# Antibody Fv design against a FeoA domain-containing protein

The target is a FeoA domain-containing protein from Proteinivoraceae.

Target sequence: MFLSDCKRGDKVEIVDITDNWGRTVVIPFGIVKGSKVICQAVIPNGPVVIKKGQGTIALGYPLASKILVKRRWG

Starting Fv, numbered sequentially along each chain: VH: EVQLVESGGGLVKPGGSLKLSCAASGFTFSDYRMSWVRQTPEKRLEWVAMIRPYGGNAYYPDSVKGRFTISRDNAKNTLYLQMSSLRSEDTAMYYCARHDDYLTLEYWGQGTLVTVSA VL: DIQMTQSPASQSASLGESVTITCLASQTIKKYVAWYQQKPGKSPQLLIYAADNLADGVPSRFSGSGSGTKFSFKISSLQAEDFVSYYCQQVFNPPWTFGGGTKLEIK

Computed backbone of the complex, before any changes:
Amino acid sequence: MFLSDCKRGDKVEIVDITDNWGRTVVIPFGIVKGSKVICQAVIPNGPVVIKKGQGTIALGYPLASKILVKRRWG
Amino acid sequence: EVQLVESGGGLVKPGGSLKLSCAASGFTFSDYRMSWVRQTPEKRLEWVAMIRPYGGNAYYPDSVKGRFTISRDNAKNTLYLQMSSLRSEDTAMYYCARHDDYLTLEYWGQGTLVTVSA
Amino acid sequence: DIQMTQSPASQSASLGESVTITCLASQTIKKYVAWYQQKPGKSPQLLIYAADNLADGVPSRFSGSGSGTKFSFKISSLQAEDFVSYYCQQVFNPPWTFGGGTKLEIK
């Protein structure tokens, strides 16, 4: 699923960032393939707020719609 | 267990309309991207529509764009395909399918047959 | 649109043999390929996702490989139930196109 598809409370792992420019933008925040994050807030067709460790980042829909994630079940 | 059950197929004349339904059970329907995929009499598989779980965006190939409308009712755990301006080349078995997190089609229904014939 | 050229269209083999089916993508699709099995009168079933990952419950005699444009699907030690049809699909860019299929027949 894409990060733009997630719901509040979803625990996900980054599978791929399909946009090269988007990958460059998120690397300074430690968002890479294998990163584990929690979706904290999602606006339909809008920004996604994620938590990684103690940090929080808001990602716009264009970028969030190009970040492939898998749900973590436990 | 995950179940997807299609219905609403039948015989229709060219230019006609038909609405397909897919009843979903055994999973949280609102969490998943859903697709319709058709298989022609020649056994070719063609993706024909996809809808997001959230935000409601729908996607179509050019072959059906403007004629087919995918929709979902998450309260009823039901996926729909409204088909209009039907052509003979739309004759196929229509499958409802659930995407996994890798966008692959992990679960398929049994299909419902649509025949478009003069 | 990304074309998936699947070969062969049909193949004969004996029980216990191995077979390989190939899909060629018209442009790079990284590892965004799935393989499906379809038994006569049934819907397709997912076997392989992301080029080389077995779906849950799929026997280990099935495997996939490849990246970029060339992808292979292999069945080792063919069982009687394996003589059915197989399809690849790219899930990199819509429209998510399928290969033309391979019918595997017992010799």

All structures and binding outcomes here come from computed models of the complex, not from measurement.

## Trial 1: heavy D31S

Heavy D31S ranks higher than the starting design and becomes the current lead. In CDR-H1, the aspartate forms a salt bridge with target K7 and a backbone hydrogen bond to target R71. Serine keeps only the backbone bond, and heavy Y54, G55 and D101 each lose some contact too. The salt bridge appears dispensable, but the contacts do not explain the gain.

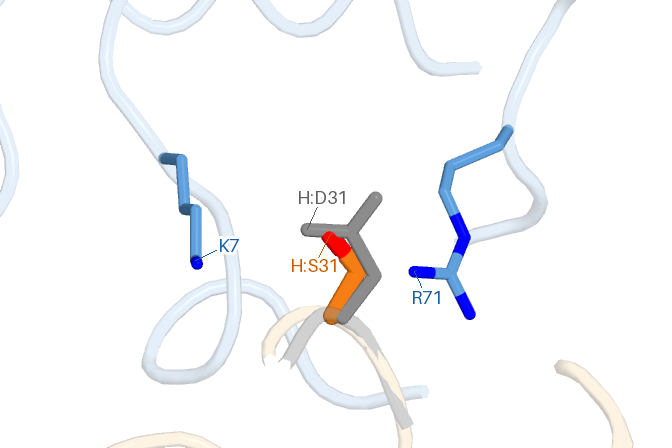
Heavy D31S beside target K7 and R71, with the old side chain gray, the new one orange and target residues blue. These views use one predicted model apiece and draw its polar contacts as dashes; the text goes by what most predictions agree on, which may be fewer bonds.

## Trial 2: heavy D101F

With heavy D101F, predicted affinity falls sharply. This CDR-H3 aspartate makes a salt bridge with target R71, hydrogen bonds to the backbones of target M1 and R71, and lies against target K70. Phenylalanine adds bulk and cannot pair with the arginine's charge. The variant has no reliably modelled binding position, suggesting that the aspartate anchors the interface.

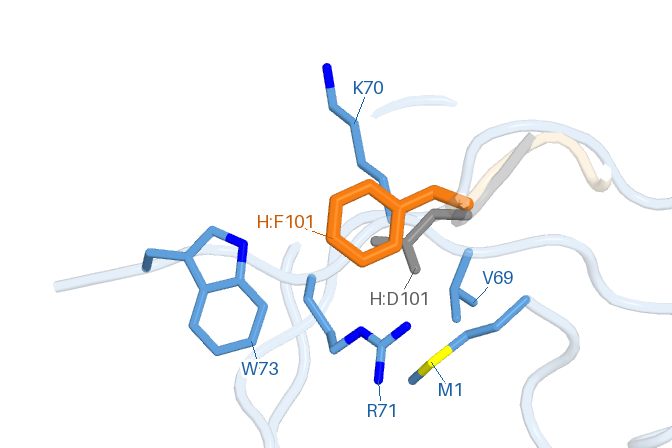
Heavy D101F laid onto the earlier design's pose, near target M1, K70 and R71.

## Trial 3: light Y32H

Light Y32H scores above the current lead and is carried forward. The CDR-L1 tyrosine hydrogen bonds to target D16 and touches target L68. Histidine keeps the bond, leaves L68 and settles against D16 itself, where a compact polar ring may fit well. CDR-H2 contacts also shift: heavy Y54 and G55 regain target P44 and N45, while heavy N57 replaces heavy R52 in bonding to target Y61.

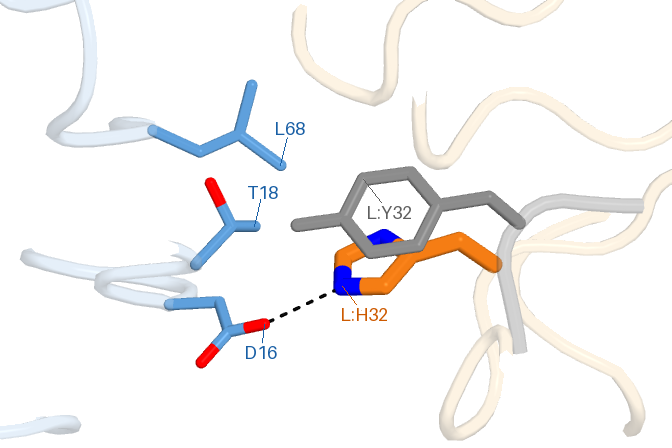
Light Y32H with target D16, T18 and L68.

## Trial 4: heavy L103Q

Heavy L103Q ranks far lower than the current lead. The CDR-H3 leucine sits on a hydrophobic patch formed by target F2 and L68. Glutamine still reaches both, but its polar amide probably pays to shed water there and finds no partner in return. Heavy S30 also loses its hydrogen bonds to target K7, and heavy Y54 leaves target P44.

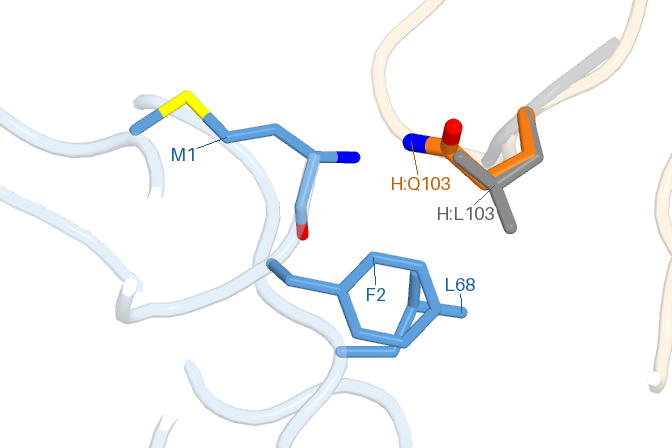
Heavy L103Q with target M1, F2 and L68.

## Trial 5: heavy Y54R

Predicted affinity is about the same with heavy Y54R, so tyrosine stays. Its ring, in CDR-H2, lies across target D5, K7, V42 and P44, and the residue hydrogen bonds to the backbone of target C6. Arginine only grazes P44. Heavy S31 gains a bond to K7, while heavy S30 and G55 lose backbone bonds. The contacts do not explain why so much can go at so little cost.

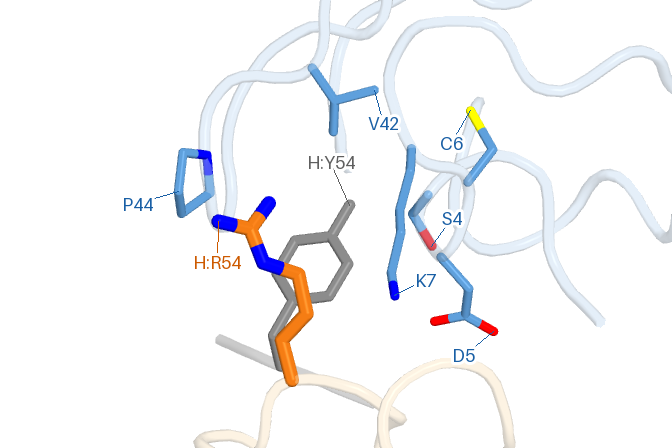
Heavy Y54R among target D5, C6, K7, V42 and P44.

## Trial 6: heavy N57R

Heavy N57R lowers predicted affinity. The CDR-H2 asparagine hydrogen bonds to Y61 in a target helix, whereas arginine only rests against that residue. Heavy S30 loses target K7 and heavy Y54 loses target P44 as well, so the long, charged side chain may unsettle the neighboring loops.

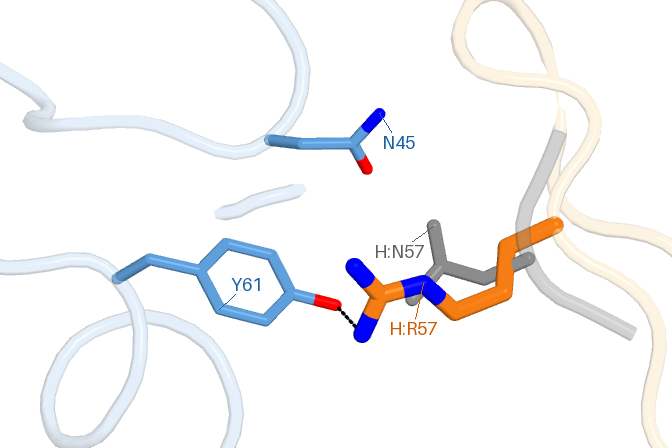
Heavy N57R with target N45 and Y61.

## Trial 7: heavy Y102T

The heavy Y102T variant scores far below the current lead. Tyrosine extends from CDR-H3 to cover target V15 and K70 and hydrogen bonds to the lysine. Threonine, probably too short to do either, merely brushes target M1 and L68. Contacts from heavy S30 to target K7 and from heavy R52 to target Y61 also disappear.

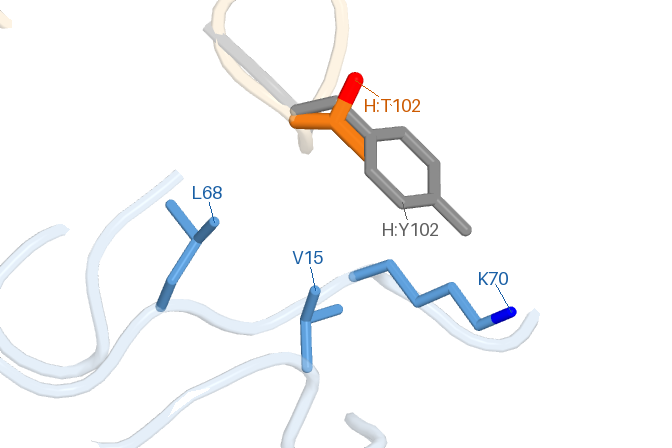
Heavy Y102T with target V15, L68 and K70.

## Trial 8: heavy D101Y

Predicted affinity is much lower with heavy D101Y. As with phenylalanine, the model cannot place the antibody with confidence. Tyrosine offers a hydroxyl, but that apparently cannot replace the carboxylate's salt bridge and hydrogen bond to target R71. Both substitutions remove charge and add bulk, so these causes cannot be separated.

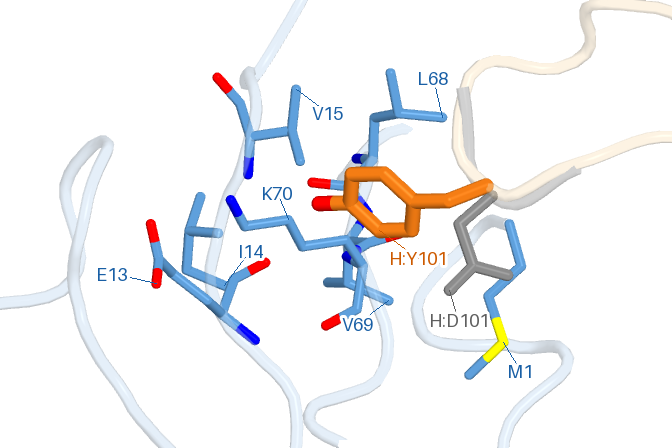
Heavy D101Y laid onto the earlier design's pose, near target M1, V15, L68 and K70.

## Trial 9: heavy L103V

Heavy L103V ranks lower, though less severely than glutamine at the same position. Valine stays hydrophobic and keeps target F2, but no longer reaches target L68. Several CDR-H1 and CDR-H2 contacts lapse, while heavy S31 picks up target K7. Together, the two variants suggest that the patch needs both nonpolar character and the reach of leucine.

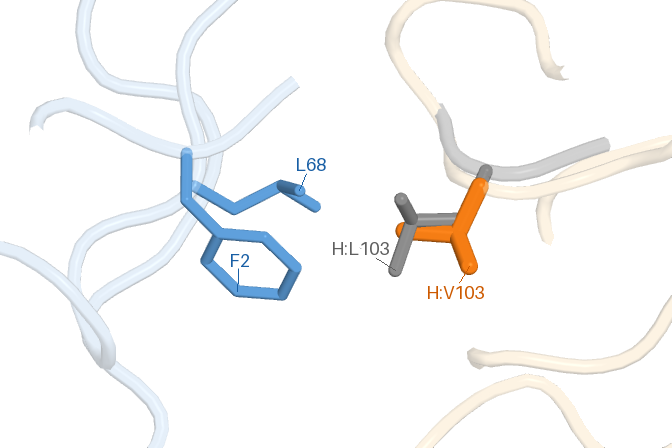
Heavy L103V with target F2 and L68.

## Trial 10: heavy P53E

Predicted affinity drops steeply with heavy P53E. The CDR-H2 proline rests against target D5, which forms salt bridges with heavy R33 and R52. With glutamate, no dependable arrangement of the complex emerges. A negative charge beside D5 may be repelled, and losing proline may also loosen the loop.

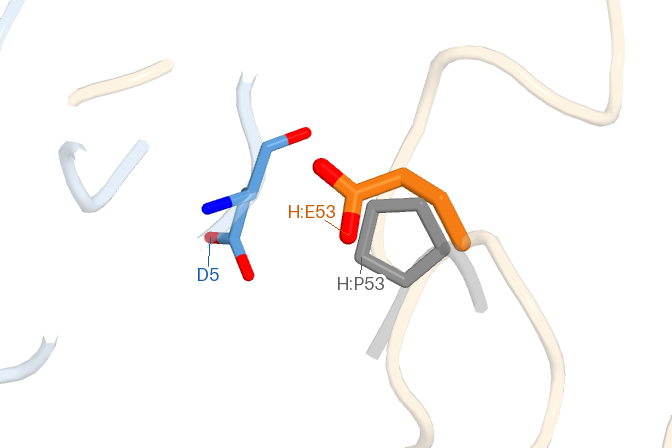
Heavy P53E laid onto the earlier design's pose, beside target D5.

## Trial 11: light W96Y

Light W96Y raises predicted affinity and joins heavy D31S and light Y32H in the current lead. Neither ring at this CDR-L3 position makes lasting contact with the target. The visible difference is a new hydrogen bond from heavy S31 to target K7, which also appears in variants that bring no gain. The effect may be indirect, perhaps through how the heavy and light loops fit together.

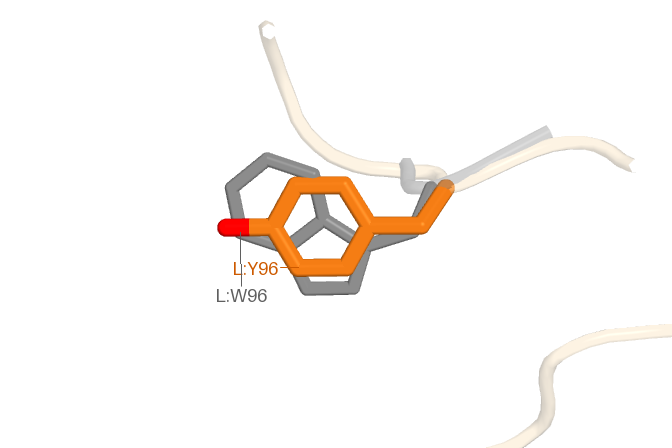
Light W96Y, with no target residue close enough to be drawn.

## Trial 12: light K30R

Light K30R ranks level with the current lead and is not kept. In CDR-L1, lysine and arginine both lie against target D16 and form a salt bridge with it. Both also bring positive charge close to target R23, so the attraction and the possible repulsion remain.

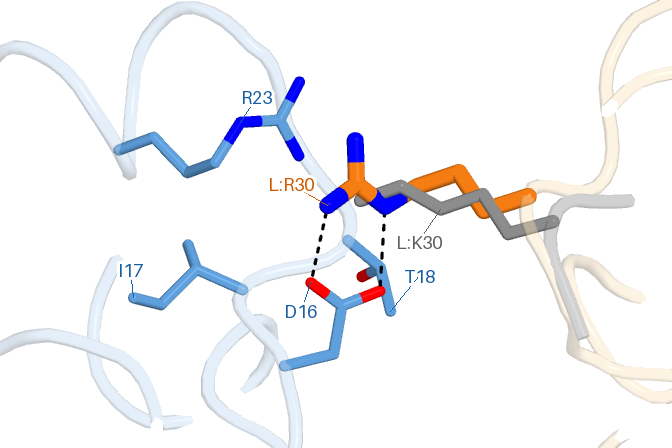
Light K30R with target D16, T18 and R23.

## Trial 13: light I29V

Predicted affinity holds steady with light I29V, and isoleucine is retained. Neither residue engages the target consistently from this CDR-L1 position. Trimming one carbon apparently leaves the neighboring contact residues undisturbed.

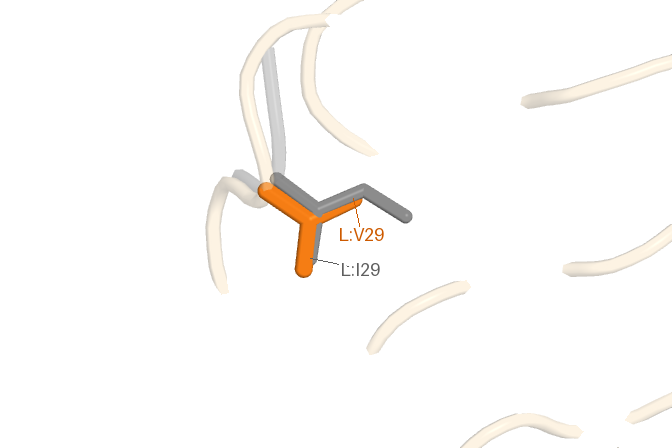
Light I29V, with no target residue near enough to show.

## Trial 14: light H32Y

The reversion light H32Y scores about the same as the current lead, so histidine stays. Tyrosine keeps the hydrogen bond and contact with target D16 and adds target L68, while heavy S31 loses target K7 and heavy Y102 loses target K70. Histidine's earlier advantage does not recur with light Y96 present, so it may be modest or depend on context.

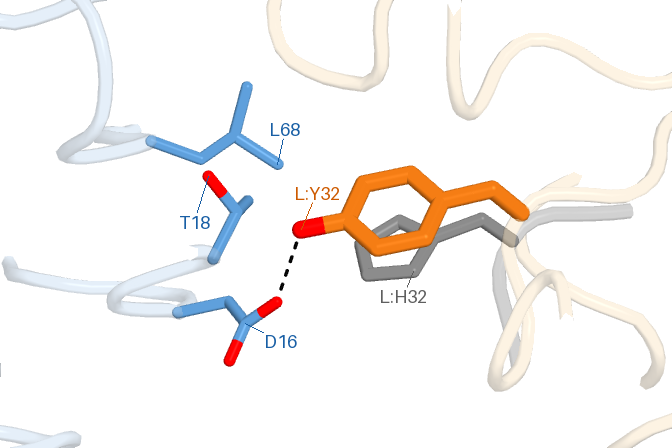
Light H32Y with target D16, T18 and L68.

## Trial 15: heavy Y32W

Heavy Y32W leaves the ranking essentially unchanged and is not adopted. The CDR-H1 tyrosine lies against target R71, a typical pairing of an aromatic ring with arginine. Tryptophan preserves this and extends to target W73, and heavy Y54 gains contact with target K7. The extra surface brings no evident benefit.

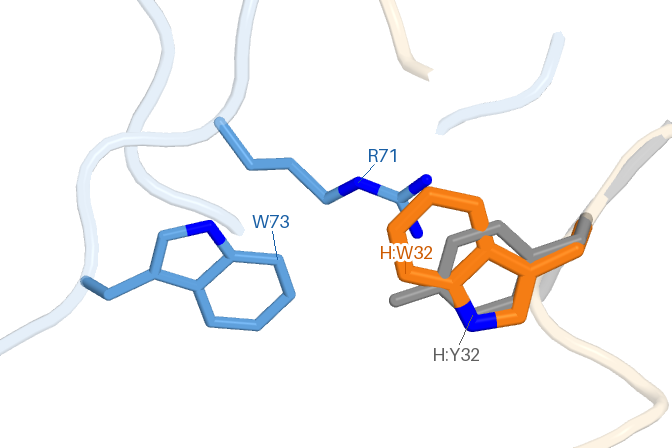
Heavy Y32W with target R71 and W73.

## Trial 16: heavy S31D

Predicted affinity is similar after the reversion heavy S31D, and serine remains. Aspartate turns the hydrogen bond with target K7 back into a salt bridge and keeps the backbone bond to target R71. Meanwhile heavy Y32 leaves R71 and heavy R52 leaves target Y61. In this background, either small polar residue seems to serve.

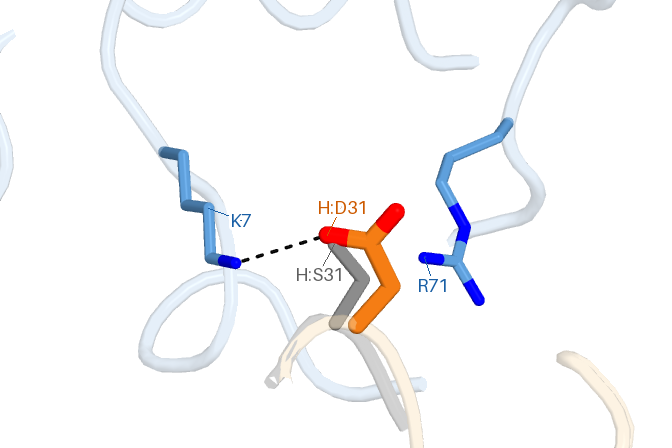
Heavy S31D with target K7 and R71.

## Trial 17: light H32A

Light H32A scores below the current lead. Alanine gives up histidine's hydrogen bond and close fit with target D16 and makes no stable contact of its own. Light K30 also stops resting against D16, and light F92 leaves target T18. A ring that can bond to D16, whether histidine or tyrosine, seems to support this side of the interface.

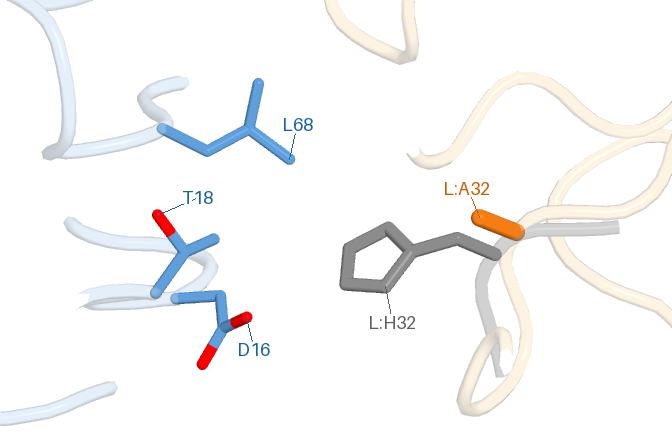
Light H32A with target D16, T18 and L68.

## Trial 18: heavy Y32Q

With heavy Y32Q, predicted affinity falls. Glutamine hardly meets target R71, and heavy S30 and S31 lose their hydrogen bonds to target K7. New contacts from heavy R52, Y54 and D101 do not compensate. Since tryptophan is tolerated here, an aromatic face against R71 is probably what matters.

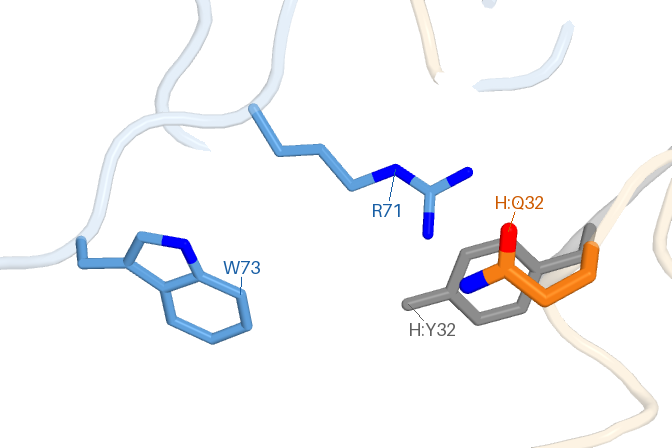
Heavy Y32Q with target R71 and W73.

## Final design: heavy D31S + light Y32H + light W96Y

The best design overall carries these three changes. It ranks far higher than the starting design, and its interface is predicted with confidence.

Final sequence: VH: EVQLVESGGGLVKPGGSLKLSCAASGFTFSSYRMSWVRQTPEKRLEWVAMIRPYGGNAYYPDSVKGRFTISRDNAKNTLYLQMSSLRSEDTAMYYCARHDDYLTLEYWGQGTLVTVSA VL: DIQMTQSPASQSASLGESVTITCLASQTIKKHVAWYQQKPGKSPQLLIYAADNLADGVPSRFSGSGSGTKFSFKISSLQAEDFVSYYCQQVFNPPYTFGGGTKLEIK

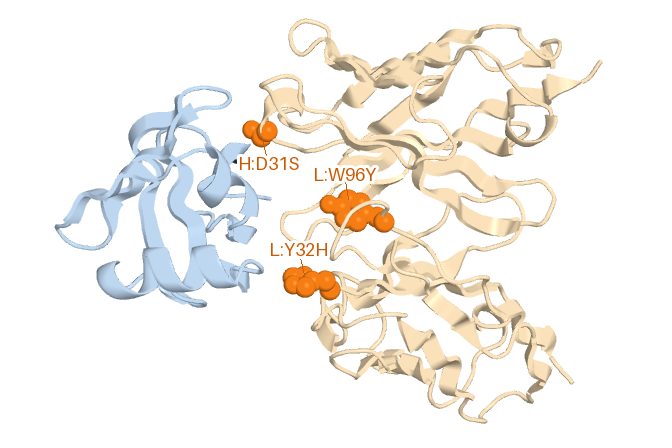
The whole final complex, with the target pale blue, the binder pale orange and side chains that differ from the start as orange spheres.

## What this target wants from a binder

The predictions favor keeping CDR-H3 intact: a small acidic residue at heavy 101 for target R71, tyrosine at heavy 102 across target V15 and K70, and leucine at heavy 103 spanning target F2 and L68. They also favor an aromatic at heavy 32 against R71, proline at heavy 53 beside target D5, and asparagine over arginine at heavy 57. Heavy R33 and R52 pair with D5 in the models, though neither is varied.

On the light chain, target D16 is best served by a hydrogen-bonding ring at light 32, with lysine or arginine equally suitable at light 30. Tyrosine is preferred to tryptophan at light 96, for reasons the contacts leave unclear. Heavy 31, heavy 54 and light 29 tolerate the alternatives tried.

The changes to avoid, by these predictions, are bulky aromatics at heavy 101, an acidic residue at heavy 53, a polar or shorter side chain at heavy 103, and loss of the ring at heavy 102, heavy 32 or light 32.